Target thioesterase, from Cytophagales: MKPKIYEHIIKVAEADIDELNHVNNVVYFNYLQQGDMAHWYSSVPTDISDSMRWVVKKHEIEYFRPAFLGDSIVVKTWVDNFSGVTSDRHYEIYKDHILLVKARTLWVALDPTSMRPKRVPVDLWESYFVV

Starting minibinder, 73 residues: MKYKFMFEFDIEKIFENGEDPDPETLRQAIAVIENMIIAMEKLIDSGFEDEELKEELEELKERLNEFKEQLAQ

Computed backbone of the complex, before any changes:
Amino acid sequence: MKPKIYEHIIKVAEADIDELNHVNNVVYFNYLQQGDMAHWYSSVPTDISDSMRWVVKKHEIEYFRPAFLGDSIVVKTWVDNFSGVTSDRHYEIYKDHILLVKARTLWVALDPTSMRPKRVPVDLWESYFVV
Amino acid sequence: MKYKFMFEFDIEKIFENGEDPDPETLRQAIAVIENMIIAMEKLIDSGFEDEELKEELEELKERLNEFKEQLAQ
């Protein structure tokens, strides 16, 4: 099965910039979240999305090159695998085909009523993978 | 309030026992909600169009105001 790749374009704003005129490293987590949310809302049917919640178990992020005020950057994101109660989401951020950031988030699916871990439903697989 | 994406905190269950939450629980809920609102608003500003997202954003803003008012008491 092949992951569906979602792309989200961000224009780097003045509020994103630190005193060294680069995007603040913490701000990149907001960029990741934007891509993740856009993928979720555009791709997952309401009946599936109503049946689950997600929490972060682990973030990994690696910085290769800075982004600057006014840059147009692309957040590429996909789910690489579902395993039991987890989803392994990957991210790459580019400017003009140059890799700026690689990241990974390990998500745990929860039942929205009990808030205990829940198996990822097989129907979600169709939203995030080419069948 | 129906959040479809991610919660590190169960916003709807804060008040279920009829007890006022302590100030630290309210501060944590406020911080989580503010970060979510930032990402949602940036998506909309970028041109992303989704009615469910817009509805959830407005509900989240209302909940945020309620928590801030509670914390101020």
């Amino acid at each position: 099965m092949k992951p569906k790749i979602y792309e989200h374009i961000i224009k780097v704003a003045e509020a994103d910039i630190d005193e060294l005129n680069h995007v603040n490293n913490v701000v990149y987590f907001n960029y990741l979240q934007q891509g993740d949310m856009a993928h979720w809302y555009s791709s997952v049917p309401t009946d599936i999305s109503d049946s689950m919640r997600w929490v972060v178990k682990k973030h990994e992020i690696e910085y290769f090159r800075p982004a600057f005020l006014g840059d147009s950057i692309v957040v590429k994101t996909w789910v690489d695998n579902f395993s039991g109660v987890t989803s392994d989401r990957h991210y790459e951020i580019y400017k003009d085909h140059i890799l700026l950031v690689k990241a990974r988030t390990l998500w745990v699916a929860l039942d929205p009523t009990s808030m205990r871990p829940k198996r990822v439903p097989v129907d979600l697989w169709e939203s995030y993978f080419v069948v | 309030m129906k959040y479809k994406f991610m919660f590190e905190f169960d916003i709807e269950k804060i008040f279920e026992n009829g007890e006022d939450p302590d100030p630290e629980t309210l501060r944590q809920a406020i911080a989580v909600i503010e970060n979510m609102i930032i990402a949602m608003e940036k998506l909309i500003d970028s041109g992303f169009e989704d009615e469910e997202l817009k509805e959830e954003l407005e509900e989240l803003k209302e909940r945020l105001n309620e928590f801030k008012e509670q914390l101020a008491q």

The starting site combined a helical face of the target with a nearby strand. The binder's second helix laid Ala39, Met40 and Leu43 around target Met37, while binder residues from the following loop and third helix, including Phe48 and Leu53, gathered at target Tyr41. In the binder's first strand, Phe5 formed a backbone hydrogen bond with target Trp54. All structures, gains, losses and ties described here were computed, not measured. Every substitution was made in the binder.

## Candidate 1

Phe5 to Met, Phe7 to Leu and Met40 to Ala left predicted binding about the same. In the first strand, Phe5 had rested against target Met37 and Trp40; methionine lost these contacts and the backbone bond to target Trp54. Position 7 remained marginal, while Ala40 in the second helix only grazed target Met37. The lost contacts did not explain the tie, and the starting sequence remained the working design.

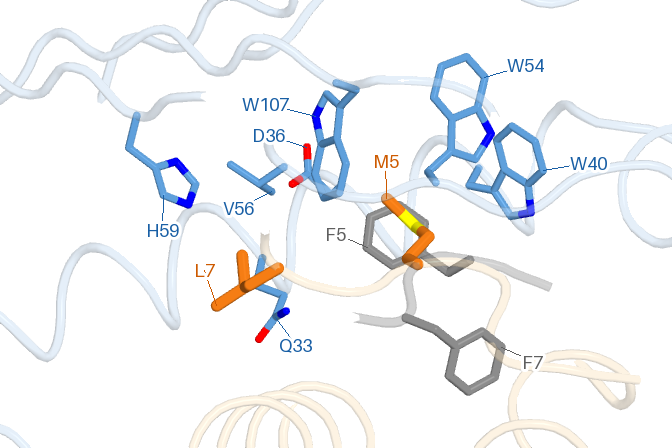
Phe5 to Met and Phe7 to Leu near target Trp40, Trp54 and Val56, with old side chains gray, new ones orange and target residues blue. Only one of the repeated predictions is pictured each time, with dashes for its possible hydrogen bonds; only those that persist from model to model count as bonds in the text.

## Candidate 2

Our calculations indicated that Ala31 to Leu, Ile38 to Leu and Glu52 to Ser together favored complex formation. In the third helix, Glu52 had sat near the like-charged target Asp50; serine hydrogen-bonded to it instead, plausibly relieving repulsion. In the second helix, Leu38 settled against target Asn30, while position 31 still made no lasting contact.

The binder also shifted, pairing the backbones of its Phe7 and Phe9 with target His59 and Lys57. No single substitution could be credited, and all three entered the working design.

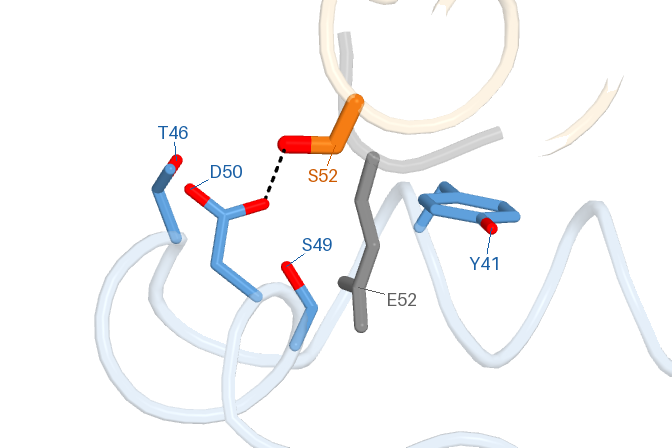
Glu52 to Ser near target Tyr41 and Asp50, with the old binder laid onto the new pose.

## Candidate 3

With Ala39 to Asn and Leu43 to His, the interface was predicted to bind far worse. Both second-helix residues had lain against target Gln34 and Met37, and the variant could not be placed reliably. Polar groups probably suited this snug, partly nonpolar patch poorly. Neither was kept.

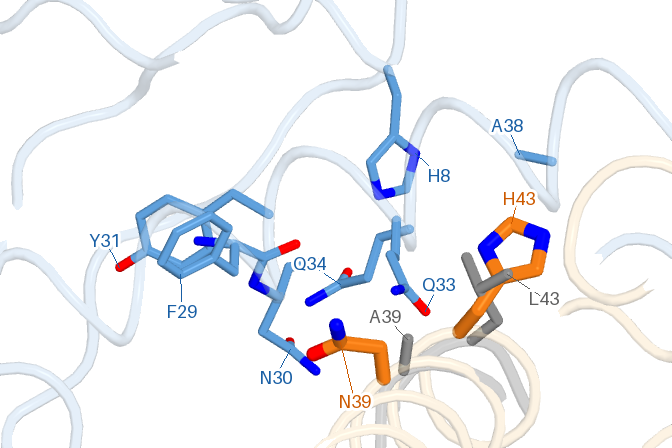
Ala39 to Asn and Leu43 to His near target Gln33, Gln34 and Ala38, with the variant laid onto the earlier pose.

## Candidate 4

Tyr3 to Met and Phe7 to Leu, both in the first strand, moved predicted binding upward. Met3 gave up tyrosine's contacts with target Asn25 but held those with target Tyr63. Leu7 kept the backbone bond to target His59, while its side chain moved from that histidine to target Phe29, a more hydrophobic partner. Binder Met6 and Phe9 also gained contacts, suggesting a better seated strand. Both substitutions were carried forward.

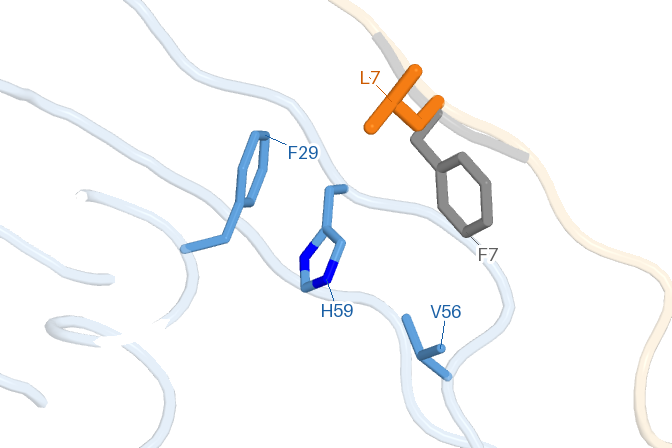
Phe7 to Leu beside target Phe29, Val56 and His59.

## Candidate 5

Our calculations indicated that Phe5 to Asn with Leu43 to Phe strongly disfavored the complex. Strand residue Phe5 had leaned on target Tyr63, and helical Leu43 had fitted among target Gln34, Met37 and Ala38. No dependable arrangement emerged. Lost hydrophobic contact at position 5 or crowding at 43 could have been responsible, and the pair was dropped.

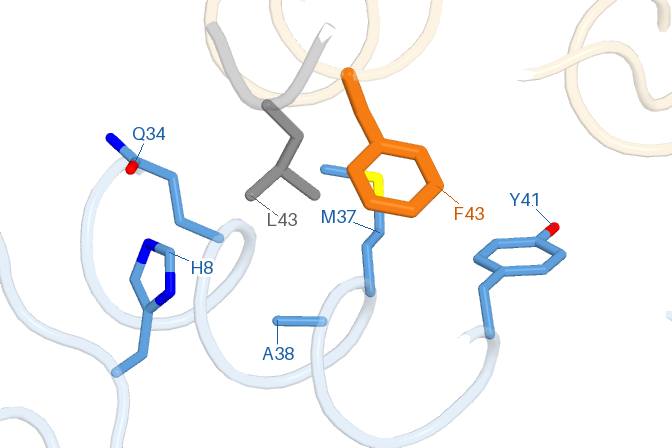
Leu43 to Phe among target Gln34, Met37 and Ala38.

## Candidate 6

The variant carrying Phe5 to Asn and Arg63 to Tyr was expected to bind much worse. The binder's first strand left target Ile61 through Phe64, and Asn5 bonded instead to the backbone of target Ser49, Met52 and Trp54. Third-helix Arg63 had only brushed target Met115, and tyrosine there found no steady partner, so losing the hydrophobic side chain at position 5 seemed the likelier cause. The working design stood.

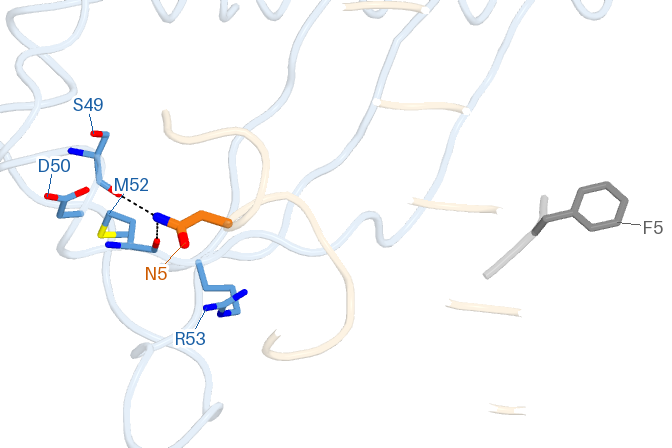
Phe5 to Asn near target Ser49 and Met52, with the old binder laid onto the new pose.

## Candidate 7

Phe5 to Met and Met6 to Val raised predicted binding. Met5 preserved the backbone bond to target Ile61 and the contact with target Tyr63, and also reached target Phe29. Val6, a residue type that favors strands, stayed against target Glu60 but released target Lys58, which formed a salt bridge with binder Glu8. Either substitution may have helped, and both joined the working design.

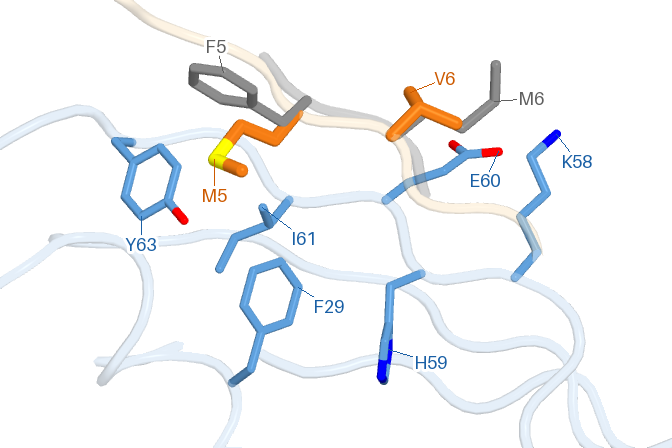
Phe5 to Met and Met6 to Val beside target Phe29, Lys58, Glu60 and Tyr63.

## Candidate 8

Phe9 to Trp with Phe15 to Gln was calculated to hinder complex formation severely. In the first strand, Trp9 retained backbone pairing with target Lys57 but lost phenylalanine's packing against target Val56, Lys57 and His59. In the first helix, Phe15 had covered target Leu110 and Met115, whereas glutamine only skimmed target Arg116. Two hydrophobic anchors appeared to have gone at once, and neither substitution was retained.

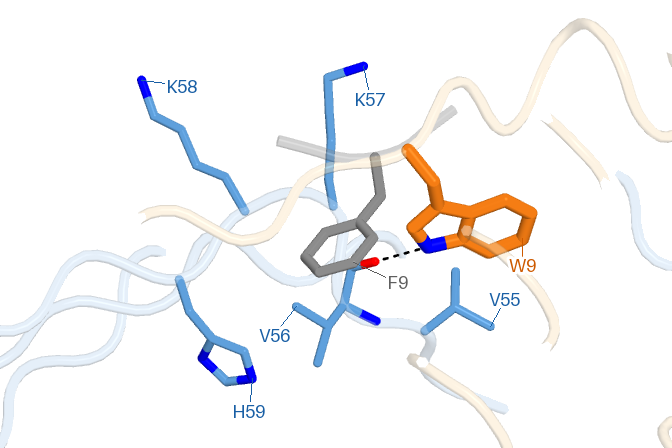
Phe9 to Trp beside target Val56, Lys57 and His59.

## Candidate 9

For Met36 to Phe with Phe48 to Asp, modelled binding was far weaker. Second-helix Met36 had touched target Met37, and loop residue Phe48 had spanned target Ala38, Tyr41 and Ser42. The variant's position was too uncertain to assign contacts. Aspartate was probably a poor replacement for that aromatic surface, though bulk at position 36 may also have mattered. Both were set aside.

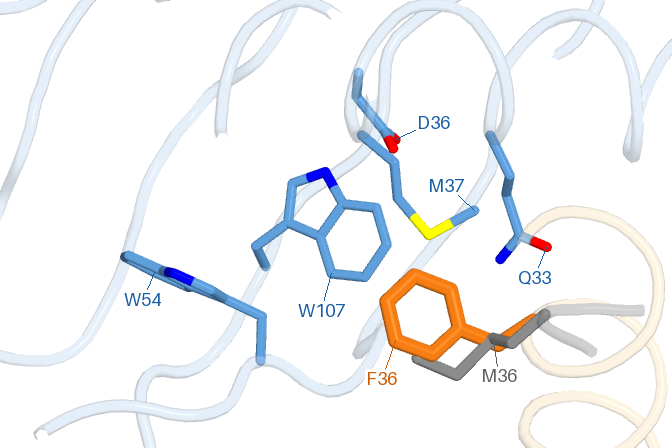
Met36 to Phe near target Met37, Trp54 and Trp107.

## Candidate 10

Phe15 to Tyr, Leu43 to Glu and Arg63 to Trp, one in each helix, sent predicted binding sharply downward. No trustworthy complex was obtained. A charge replacing leucine beside target Met37 and Ala38 was a plausible cause, as was a new hydroxyl near target Leu110 and Met115; binder Arg63 had made little contact. None was adopted.

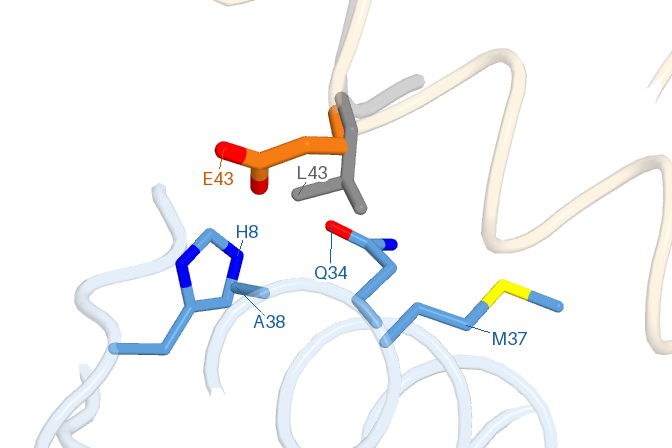
Leu43 to Glu near target Gln34, Met37 and Ala38, with the variant laid onto the earlier pose.

## Candidate 11

Our calculations indicated that Lys2 to Arg, Val32 to Phe and Asp50 to Lys were together roughly neutral toward complex formation. Loop positions 2 and 50 kept their respective contacts with target Phe64 and Tyr41. In the second helix, Phe32 extended beyond target Val56 to Val55 and Trp107, but binder Ser52 lost its hydrogen bond to target Asp50. Gain and loss may have cancelled, and the working design was unchanged.

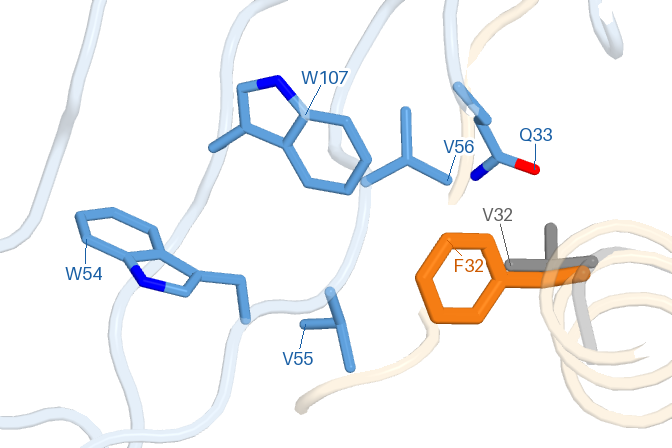
Val32 to Phe beside target Val55, Val56 and Trp107.

## Candidate 12

With Met36 to Arg and Leu53 to Arg, the interface was predicted to bind far worse. Both helical positions kept their partners, target Met37 and Tyr41, and added salt bridges to target Asp36 and Asp50, respectively. However, binder Leu7 lost target Phe29, and binder Phe9 lost contacts with target Lys57 and His59. The loosened strand and the cost of partly burying charges may have outweighed the bridges. The pair was discarded.

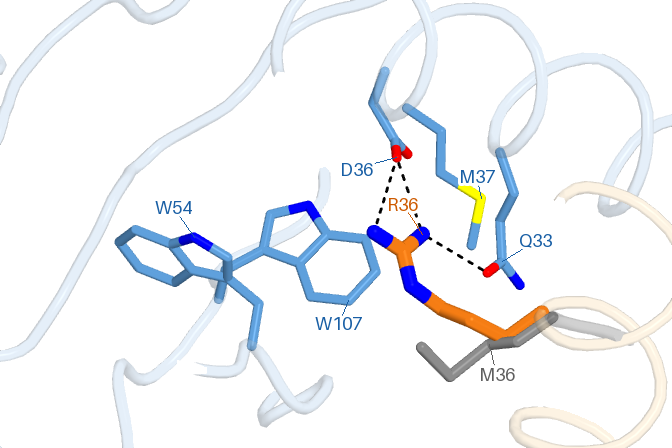
Met36 to Arg beside target Gln33, Asp36, Met37 and Trp107.

## Candidate 13

Leu7 to Val, Glu8 to Leu and Leu43 to Lys lowered predicted binding steeply. They shortened the strand side chain touching target Phe29, removed the charge paired with target Lys58, and put a charge on the helix facing target Met37. With no reliable placement of the variant, these possible causes could not be separated. None was carried forward.

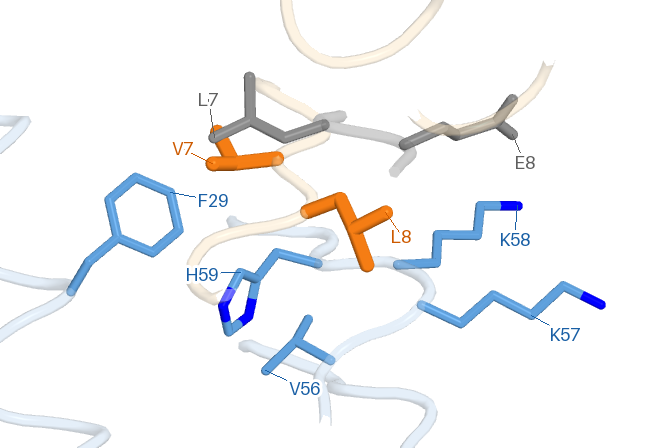
Leu7 to Val and Glu8 to Leu near target Phe29, Lys58 and His59.

## Candidate 14

In our calculations, Lys4 to His, Val32 to Tyr and Met36 to Phe weighed heavily against complex formation. Strand position 4 still touched target Glu62. In the second helix, Tyr32 added a hydrogen bond to the backbone of target Val56 and Phe36 reached target Trp107, but binder Asn35 lost its hydrogen bonds and packing with target Asn30. The two rings may have displaced that stretch of helix. The working design was retained.

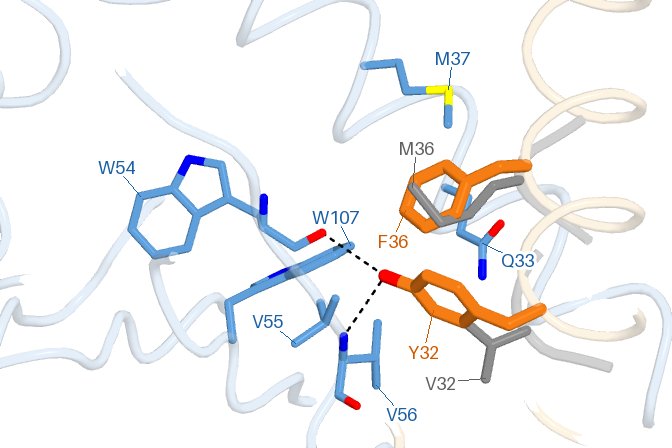
Met36 to Phe and Val32 to Tyr beside target Met37, Val56 and Trp107.

## Candidate 15

The variant with Ala39 to Leu and Met40 to Ile was expected to bind much more weakly. In the second helix, Ala39 had nestled against target Gln33 and Gln34, and Met40 against target Met37. No convincing complex emerged although both replacements were hydrophobic, suggesting that size or branching mattered here. Neither was kept.

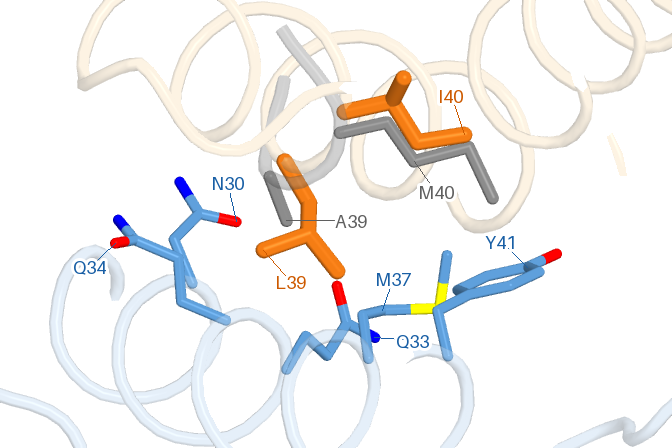
Ala39 to Leu and Met40 to Ile near target Gln33, Gln34 and Met37.

## Candidate 16

Val6 to Ser and Phe15 to Leu brought a large fall in predicted binding. Ser6 only grazed target Glu60, where valine had packed, and first-helix Leu15 held target Met115 but lost target Leu110. Binder Phe9 and Ser52 also lost contacts. The smaller side chains probably supported the strand and its neighboring helix less well, and both were dropped.

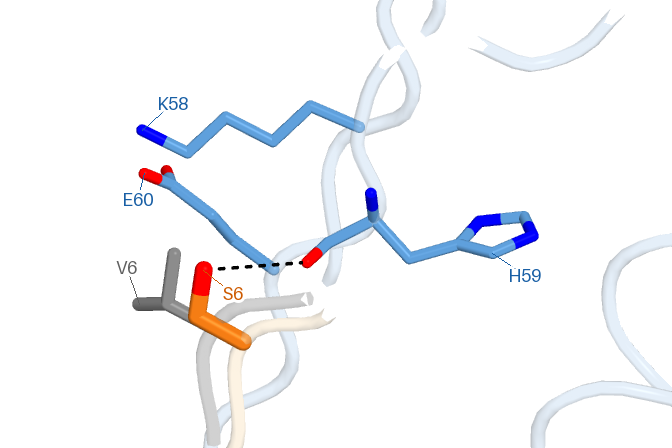
Val6 to Ser beside target Lys58, His59 and Glu60.

## Candidate 17

Our calculations indicated that Val6 to Lys, Ala39 to Leu and Met40 to Tyr strongly disfavored the complex. Lysine on the strand might have complemented target Glu60, but the variant could not be positioned with confidence. As in candidate 15, crowding of the second helix against target Gln33, Gln34 and Met37 was a reasonable suspicion. The working design stayed as it was.

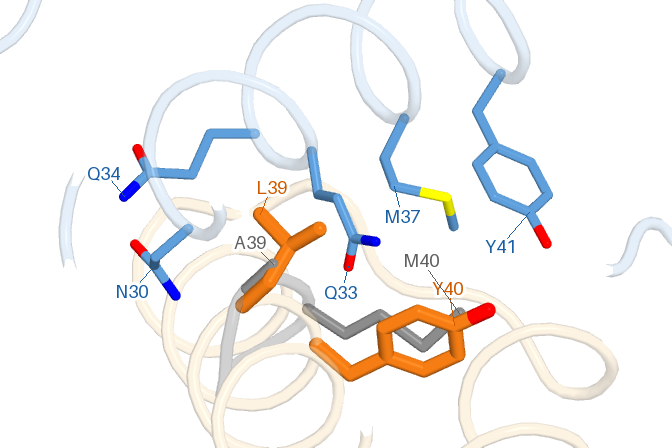
Ala39 to Leu and Met40 to Tyr near target Gln33, Gln34, Met37 and Tyr41.

## The resulting design

The best design was candidate 7: MKMKMVLEFDIEKIFENGEDPDPETLRQAILVIENMILAMEKLIDSGFEDESLKEELEELKERLNEFKEQLAQ

It carried Tyr3 to Met, Phe5 to Met, Met6 to Val, Phe7 to Leu, Ala31 to Leu, Ile38 to Leu and Glu52 to Ser. Its predicted binding was far better than the starting design's, and its interface was modelled with confidence.

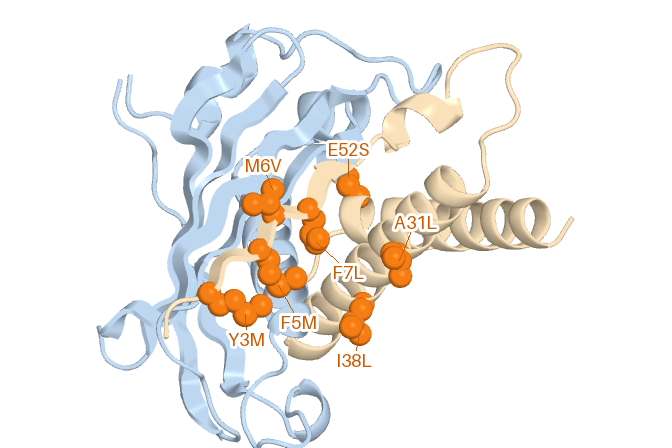
The final complex, with the target pale blue, the binder pale orange and side chains that differ from the start as orange spheres.

## What the predictions favored

The predictions favored a binder strand whose positions 3, 5, 7 and 9 paired through the backbone with target Tyr63, Ile61, His59 and Lys57. Its preferred side chains were hydrophobic, with Met5 and Leu7 sharing target Phe29 and Phe9 lying on target Val56. Binder Val6 and Glu8 met target Glu60 and Lys58, and the ring of binder Phe15 spanned target Leu110 and Met115.

On the helical face, they favored a small Ala39 beside flexible, nonpolar Met36, Met40 and Leu43 around target Met37, with binder Asn35 hydrogen-bonded to target Asn30. Hydrophobic binder Phe48 and Leu53 flanked target Tyr41, and a neutral Ser52 faced target Asp50.

Because substitutions always came in groups, preferences at single positions remained inferences. The predictions argued against polar or charged replacements at binder positions 5, 15, 43 and 48, added bulk at 36 and 39, and new salt bridges that came at the expense of the strand's contacts.